Designing a minibinder against a Brenneria CdiI protein

The target is a CdiI immunity protein domain-containing protein from Brenneria, and the sequence used here may be just one domain of it.

Target sequence: MDDYPLLRNLIGAYFNQDIDIIAGTDSFEGQVEYYLADASEGFLRALTAEMDEFEARHPGELDDAFMQTFHPEVEIDDVGQFFADFRAIIQSKRNV

The site is mostly helical, with loops along its edges. It offers hydrophobic and aromatic side chains, including L6, A13, Y14, I21, I22, Y34, Y35 and F43, alongside polar ones such as N9 and N16 and the acidic D18, D38 and E73.

The binder is a helical miniprotein of 84 residues.

Starting design: SEEEKREKIKKLKRLLFKFYKKIAEIDLNNSNFDAFKLFREYLRMGDEEGAIKIIKEDLEYYKEKYKEYKELREIIESIEKLIE

The predicted pose of the binder on its target:
């Protein structure tokens, strides 16, 4: 099964209606930073690889494929931008 | 008190998130969080005993399954203190 275990965890266990409580902020950047706090390099690489693979497998249908695959509790309007925002924060952590 | 109860529930949600995220970090192919979803559903229905029971089963299971991982044990101990 070539599912996306880290994406499933991110979407199902974290980006849900309790995220403000879990992360202690309603800022998207703060919520991403909280999720990635103390993340190992191996975890970051695996998560990024899942995002890259999911995008590569669903050209032109990324948003619909994401909704059908992960069934998120909260809507993510632009999955491409959502992944890009994650990558940007991950790159920021590596460069600092 | 109602305020103390709300604060306990907030702490419990944070610790449970950390617990299931740590499990996913330990085994990148094992992202089982169904119990956390049910916990949140039981809380919304006002069934705190059901919510706690579901979590306790997973705590015992993963405590044994990943017993060599000190960081997971520490999270489990924190949860256990909160729900005792």
């Amino acid at each position: 099964m070539d599912d996306y275990p880290l994406l499933r965890n991110l979407i199902g266990a974290y980006f849900n209606q309790d995220i403000d409580i879990i992360a202690g902020t309603d800022s998207f950047e703060g919520q991403v930073e909280y999720y990635l706090a103390d993340a190992s390099e191996g975890f970051l690489r695996a998560l990024t690889a899942e995002m890259d693979e999911f995008e590569a497998r669903h050209p032109g249908e990324l948003d619909d494929a994401f909704m059908q695959t992960f069934h998120p509790e909260v809507e993510i309007d632009d999955v491409g931008q959502f992944f890009a925002d994650f990558r940007a924060i991950i790159q920021s952590k590596r460069n600092v | 008190s109602e305020e103390e109860k709300r604060e306990k529930i907030k702490k419990l949600k944070r610790l449970l998130f950390k617990f299931y995220k740590k499990i996913a970090e330990i085994d990148l192919n094992n992202s089982n969080f169904d119990a956390f979803k049910l916990f949140r559903e039981y809380l919304r229905m006002g069934d705190e005993e059901g919510a706690i029971k579901i979590i306790k089963e997973d705590l015992e299971y993963y405590k044994e399954k990943y017993k060599e991982y000190k960081e997971l044990r520490e999270i489990i101990e924190s949860i256990e203190k909160l729900i005792e």

It meets the target through its first helix, the loop that follows and its second helix. Every structure and every effect on binding described here is a computed prediction, and none comes from an experiment. Each mutant is compared with the baseline, the best design up to that point. Mutations are always in the binder.

Mutant 1. F17P, in the first helix, is expected to help a great deal. The phenylalanine lies against target Y14, I22, Y34 and Y35. Proline gives up Y34 and Y35 but keeps Y14 and I22, adds A13, and forms a hydrogen bond from its backbone to target Y14. Its neighbors adjust too: binder K13 now rests on target I21, while binder R14 trades a hydrogen bond to the target's I21 backbone for one to the A23 backbone and uses its own backbone to bond with Y34. Proline usually disrupts a helix, so this is a surprising result. One reading is that its compact ring lets the helix sit more closely than the bulky phenyl group allows. F17P enters the baseline.

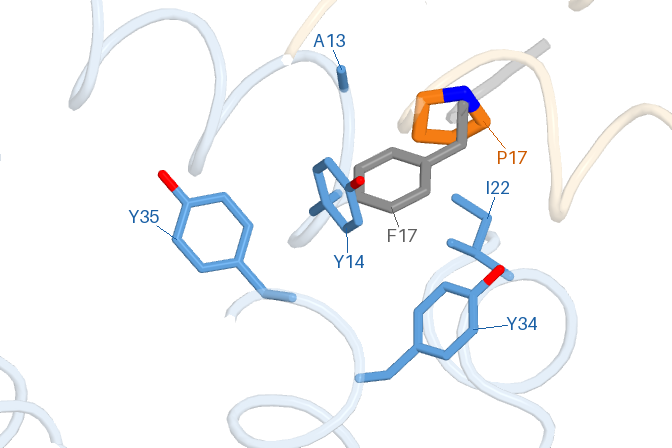
F17P beside target A13, Y14, I22, Y34 and Y35, with the old side chain in gray, the new one in orange and the target's residues in blue. Here and below, any dashes link polar atoms that lie close in one sampled model; the text goes by what most predictions agree on, which may be fewer bonds.

Mutant 2. R14K, in the same helix, is expected to make little difference. The arginine lies against target I22 and Y34 and hydrogen bonds to the backbone at I22 and A23. Lysine loses the A23 bond but preserves the rest, including the bond from its own backbone to Y34. Both residues have a long stem ending in a hydrogen bond donor, which plausibly lets one stand in for the other. The baseline keeps R14.

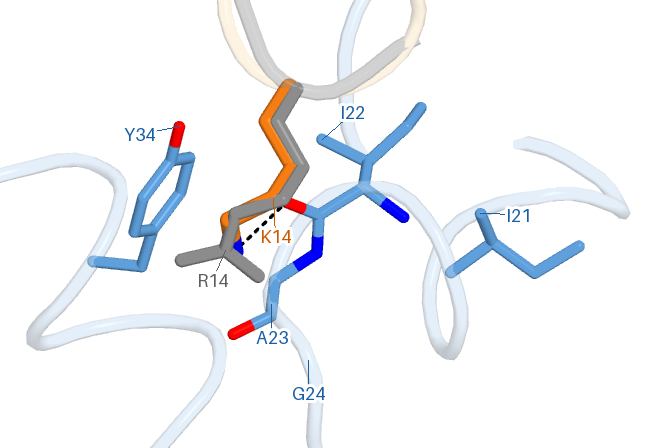
R14K with target I21, I22, A23, G24 and Y34.

Mutant 3. With L28K, in the loop after the first helix, predicted binding stays about level. Leucine leans on target L6, whereas lysine only grazes target D2 and P5. Binder S31 gains a backbone hydrogen bond to D2, and binder F33 slips off target A13. These changes may cancel, or the leucine contact may simply be worth little. The mutation is not kept.

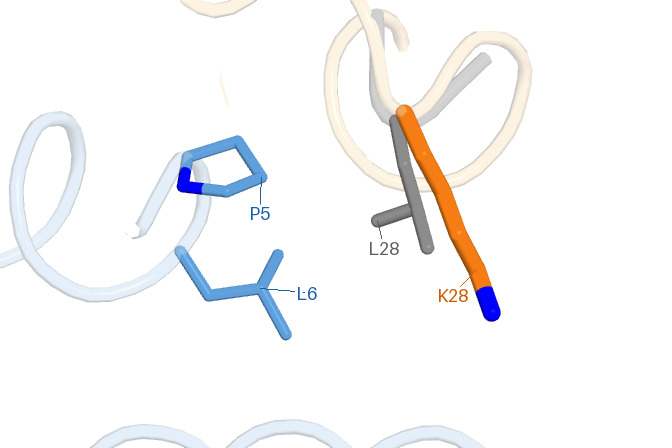
L28K near target P5 and L6.

Mutant 4. R40H, in the second helix, is expected to hurt badly. The arginine lies along target N16 and forms salt bridges with both D18 and E73. Histidine is shorter and mostly uncharged at neutral pH, and it merely brushes N16 and D18. Although binder Y20 gains a backbone hydrogen bond to target N9, the first helix also loses contacts: binder K13 leaves target I21, and binder R14 loses its bonds to A23 and Y34. The missing salt bridges and this wider loosening probably both contribute. R40 stays.

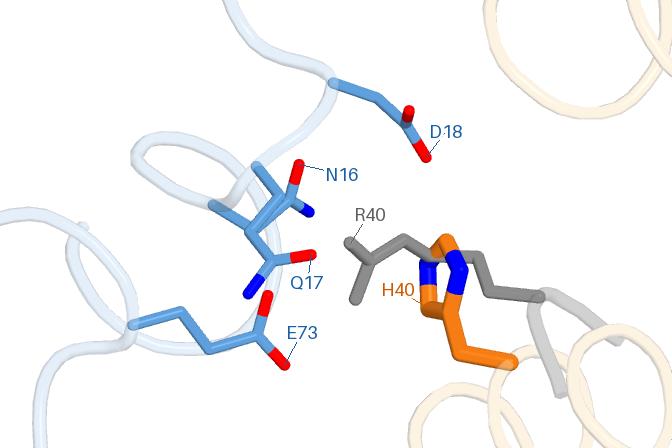
R40H facing target N16, Q17, D18 and E73.

Mutant 5. L28M is expected to neither help nor hurt. Methionine rests on target L6 just as leucine does, a natural result for a hydrophobic side chain of similar size. A hydrogen bond between binder S31 and target D2 disappears at no apparent cost. The baseline is unchanged.

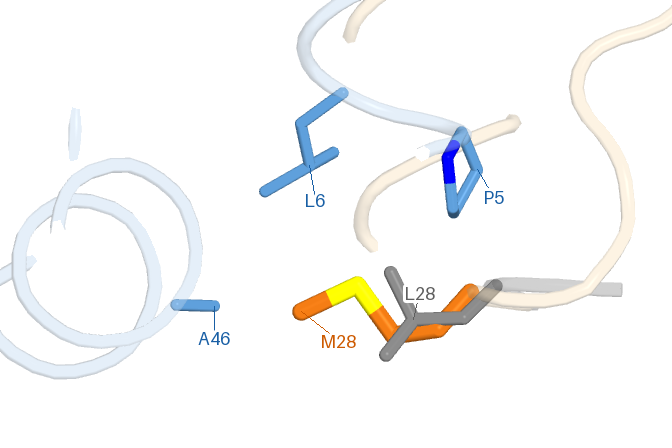
L28M with target P5, L6 and A46.

Mutant 6. For L82A, in the fourth helix, no real change in binding is expected. Neither leucine nor alanine makes a lasting contact with the target from this position near the binder's C terminus. Trimming a leucine can affect the stability of a fold, but this comparison tells us little about that. L82 is retained.

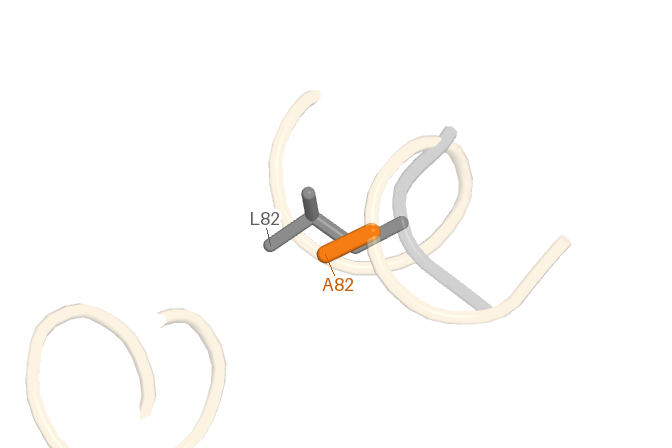
L82A, with no target residue close enough to be drawn.

Mutant 7. Y20H, in the first helix, is expected to have little effect. Tyrosine only skims target N9, and so does histidine. Elsewhere, binder F36 picks up target I22 while binder F33 lets go of target R8. With so light a touch on the target, either polar ring seems adequate, and the baseline keeps Y20.

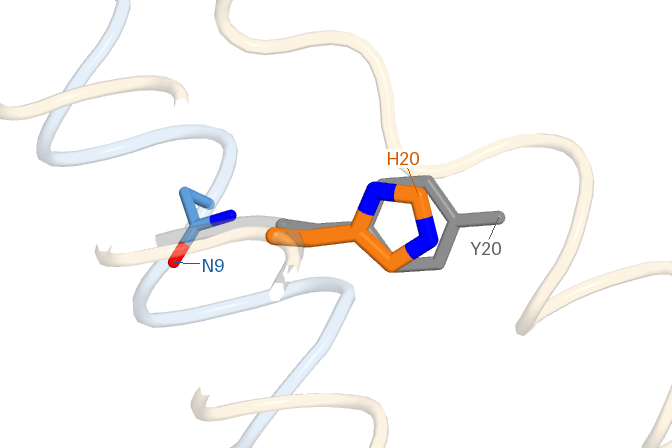
Y20H next to target N9.

Mutant 8. A24V, toward the end of the first helix, is expected to help. Alanine hardly reaches target L6, but valine settles against P5, L6 and N9. Binder F33 loses its contact with target A13, yet the balance is favorable. The likely explanation is that valine's two methyl groups fill space that alanine leaves open, burying more nonpolar surface without adding a long, flexible side chain. The baseline now carries F17P and A24V.

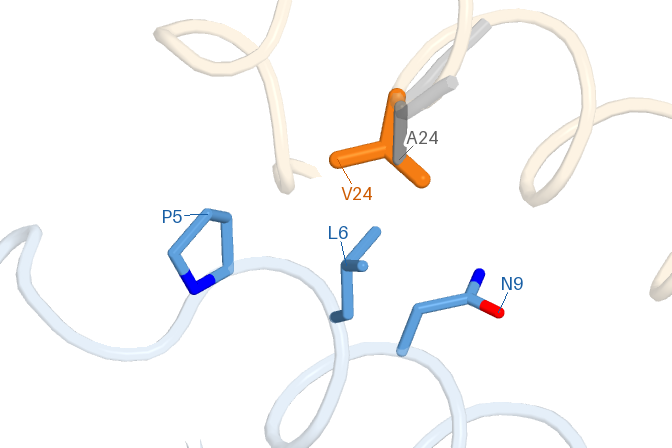
A24V against target P5, L6 and N9.

Mutant 9. R14I is expected to hurt. Isoleucine touches only target I21, giving up arginine's contacts with I22 and Y34 and its hydrogen bonds to I22, A23 and Y34. Binder K13 also comes away from target I21, and binder K18 from Y34. The target's isoleucines make this patch look suited to a hydrophobic partner, but its backbone presents polar groups that an isoleucine side chain cannot satisfy. That mismatch probably contributes to the loss, and R14 remains.

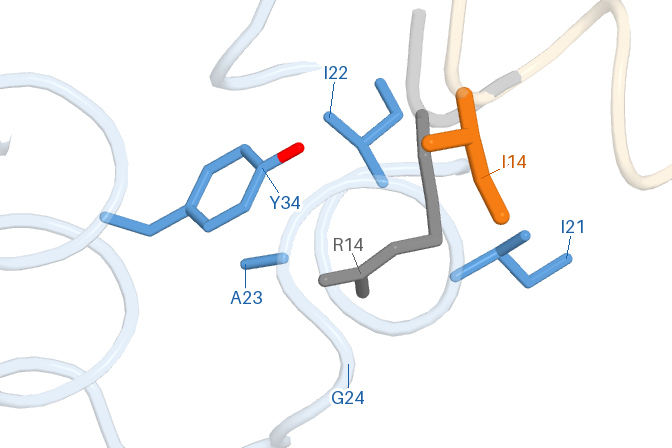
R14I with target I21, I22, A23, G24 and Y34.

Mutant 10. R14K, now on the baseline containing V24, is again expected to leave binding about the same. As before, lysine gives up the bond to the target's A23 backbone, keeps the one to I22, and preserves the contacts with I22 and Y34. Set beside isoleucine, this suggests that reach and a donor tip matter here, while the A23 bond is dispensable. The baseline stays with arginine.

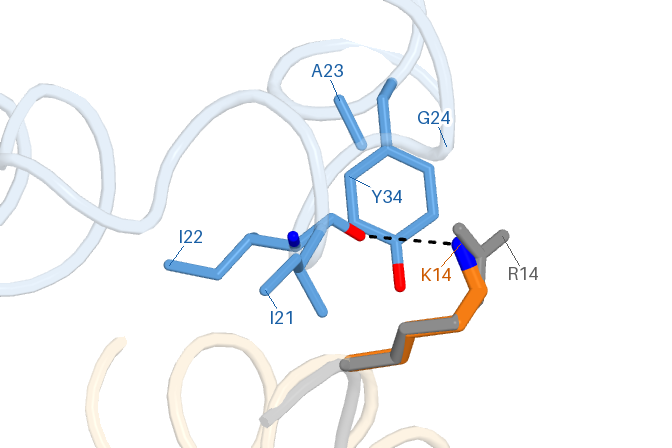
R14K in the V24 background, with target I21, I22, A23, G24 and Y34.

Mutant 11. Little change is expected from F36L, in the second helix. Phenylalanine and leucine both sit on target A13. An alanine offers only a small nonpolar surface, so leucine can apparently cover it as well as an aromatic ring can. The mutation is not carried forward.

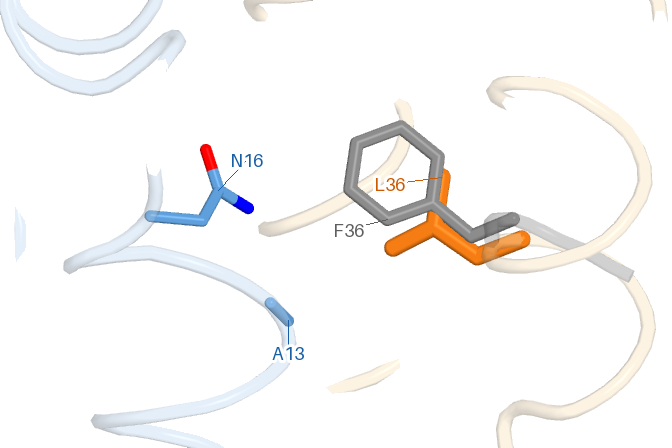
F36L near target A13 and N16.

Mutant 12. L28R is expected to be roughly neutral. In the current baseline, leucine touches target P5 and L6. Arginine keeps only L6, presumably through its hydrocarbon stem, while binder E25 gains a hydrogen bond to target S40. Lysine, methionine and arginine have now all matched leucine at this loop position, suggesting that the interface depends little on its chemistry. L28 stays.

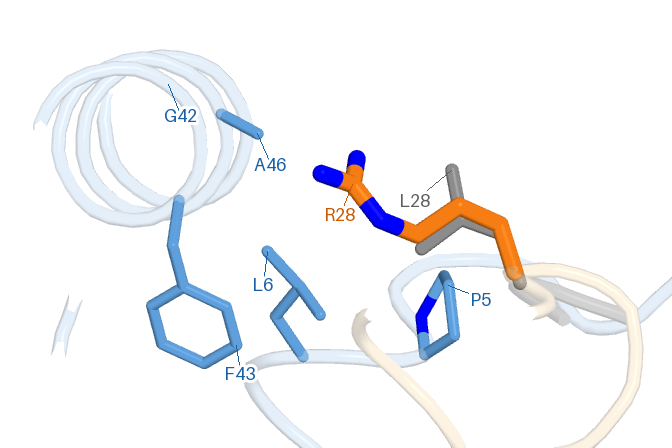
L28R with target P5, L6, G42, F43 and A46.

Mutant 13. R14L is expected to hurt severely. Leucine lies against target I21 and I22, but it loses Y34 and all of arginine's hydrogen bonds to the target. Binder K13 and K18 again lose their contacts with target I21 and Y34, respectively, and binder L28 lifts off target P5. Both nonpolar replacements at this position fare poorly, which supports the need for a long, polar-tipped side chain. The contacts do not clearly explain why leucine costs more than isoleucine. The baseline keeps R14.

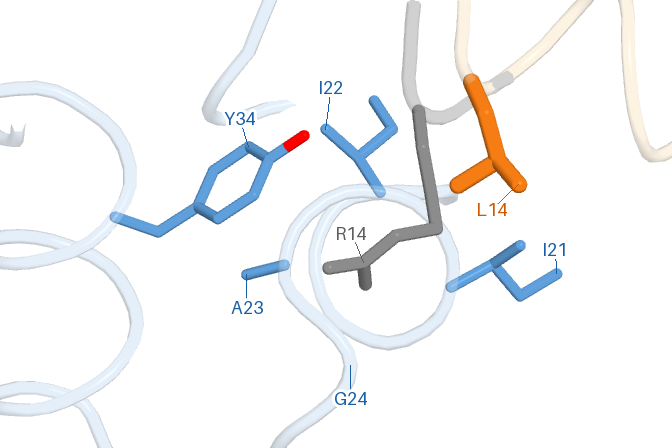
R14L with target I21, I22, A23, G24 and Y34.

Mutant 14. K21M, in the first helix, is expected to help. Lysine lies among target Y14, Y35 and F43 and hydrogen bonds to the Y35 backbone. Methionine forfeits that bond but keeps the aromatic contacts and adds D38 and A39. Nearby, binder K18 loses a backbone hydrogen bond to target Y14 but gains a salt bridge with D38, and binder V24 reaches F43. Methionine has much of lysine's length and flexibility without its charge, so it probably suits this aromatic pocket better. The new salt bridge may contribute as well. K21M joins F17P and A24V in the baseline.

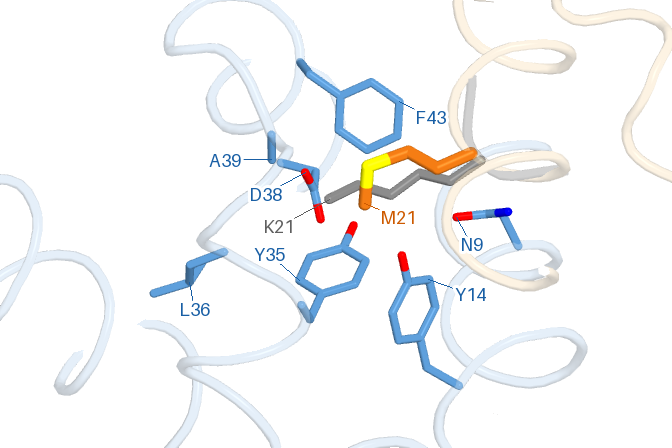
K21M among target N9, Y14, Y35, L36, D38, A39 and F43.

Mutant 15. E25N, at the end of the first helix, is expected to hurt. Glutamate and asparagine both touch target F43. Binder K18 regains its backbone hydrogen bond to target Y14, while binder R40 no longer lies against target D18. These small shifts offer no clear explanation. Asparagine is shorter and less favorable in a helix than glutamate, which might matter. E25 is retained.

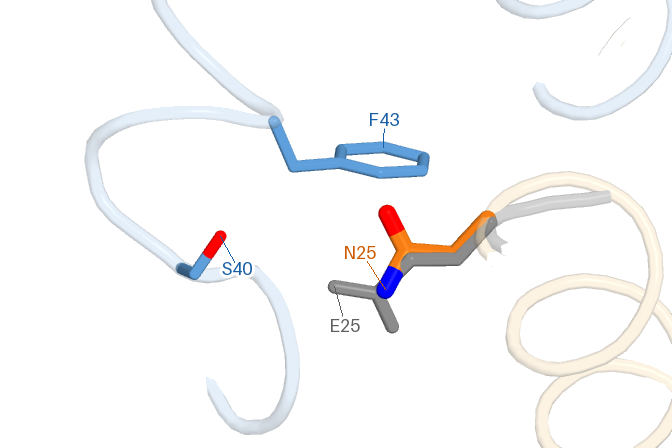
E25N beside target S40 and F43.

Mutant 16. R40K is expected to hurt binding. Lysine keeps the salt bridges to target D18 and E73, still lies against D18, and exchanges arginine's packing on N16 for a hydrogen bond. Binder K18 also recovers its backbone bond to target Y14. The contacts alone therefore do not account for the decline. Arginine's broad, flat guanidinium group may span the two carboxylates better than lysine's compact amino group. Positive charge by itself seems insufficient, and R40 stays.

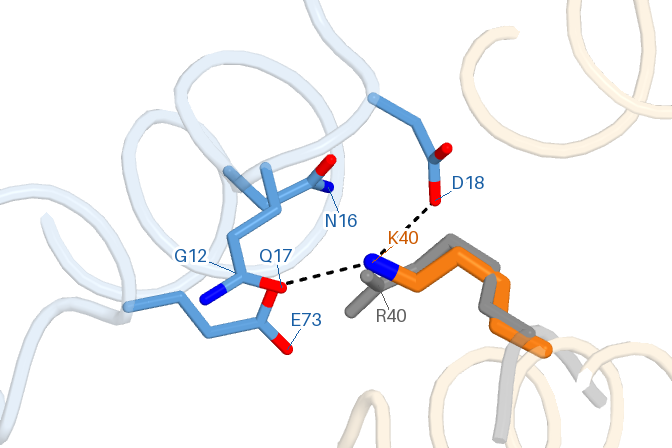
R40K with target G12, N16, Q17, D18 and E73.

Mutant 17. R40G is expected to hurt. With no side chain, glycine loses the contacts with target N16 and D18 and the salt bridges to D18 and E73. The bridge from binder R44 to D18 goes too, and glycine may also make the helix less stable. Still, the penalty is of the same order as lysine's and milder than histidine's on an earlier baseline, so salt bridges cannot be the whole story. Arginine outperforms all three and is kept.

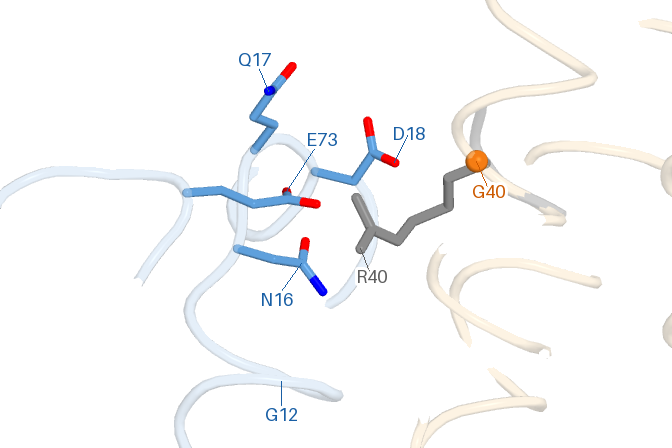
R40G with target G12, N16, Q17, D18 and E73.

Mutant 18. S31A, in the loop between the first two helices, is expected to leave binding much as it is. Serine and alanine both rest on target P5, suggesting that the hydroxyl group adds little. Binder F33 regains target A13, while binder V24 loses L6 and N9, with no clear net effect. The baseline keeps S31.

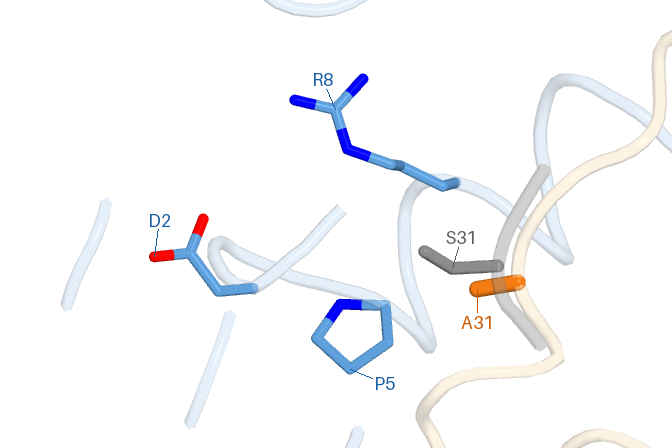
S31A near target D2, P5 and R8.

The best design overall carries F17P, K21M and A24V. It is expected to bind far better than the starting design, and its interface is predicted with confidence.

Final design: SEEEKREKIKKLKRLLPKFYMKIVEIDLNNSNFDAFKLFREYLRMGDEEGAIKIIKEDLEYYKEKYKEYKELREIIESIEKLIE

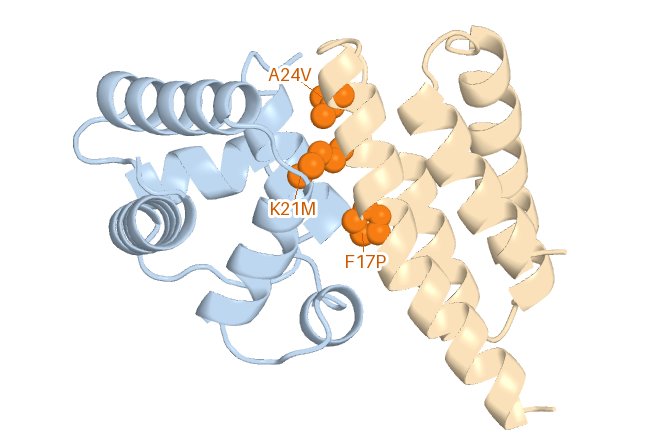
The whole final complex, with the target in pale blue, the binder in pale orange and the side chains that differ from the start as orange spheres.

What this target wants, according to the predictions, is well-fitted nonpolar side chains along the binder's first helix, flanked by long basic ones. They favor a compact proline at binder position 17 against target A13, Y14 and I22, methionine at 21 among Y14, Y35 and F43, and valine at 24 against L6, N9 and F43. Binder position 14 does best with arginine or lysine, which can reach the target backbone near I22, and position 40 with arginine, facing D18 and E73. Binder K13 and R44 also pair with target D18, and binder K18 with D38, though none of these is tested by mutation.

Binder positions 20, 28, 31, 36 and 82 tolerate the substitutions tried. The predictions argue against isoleucine or leucine at 14, asparagine in place of glutamate at 25, and histidine, glycine or even lysine at 40.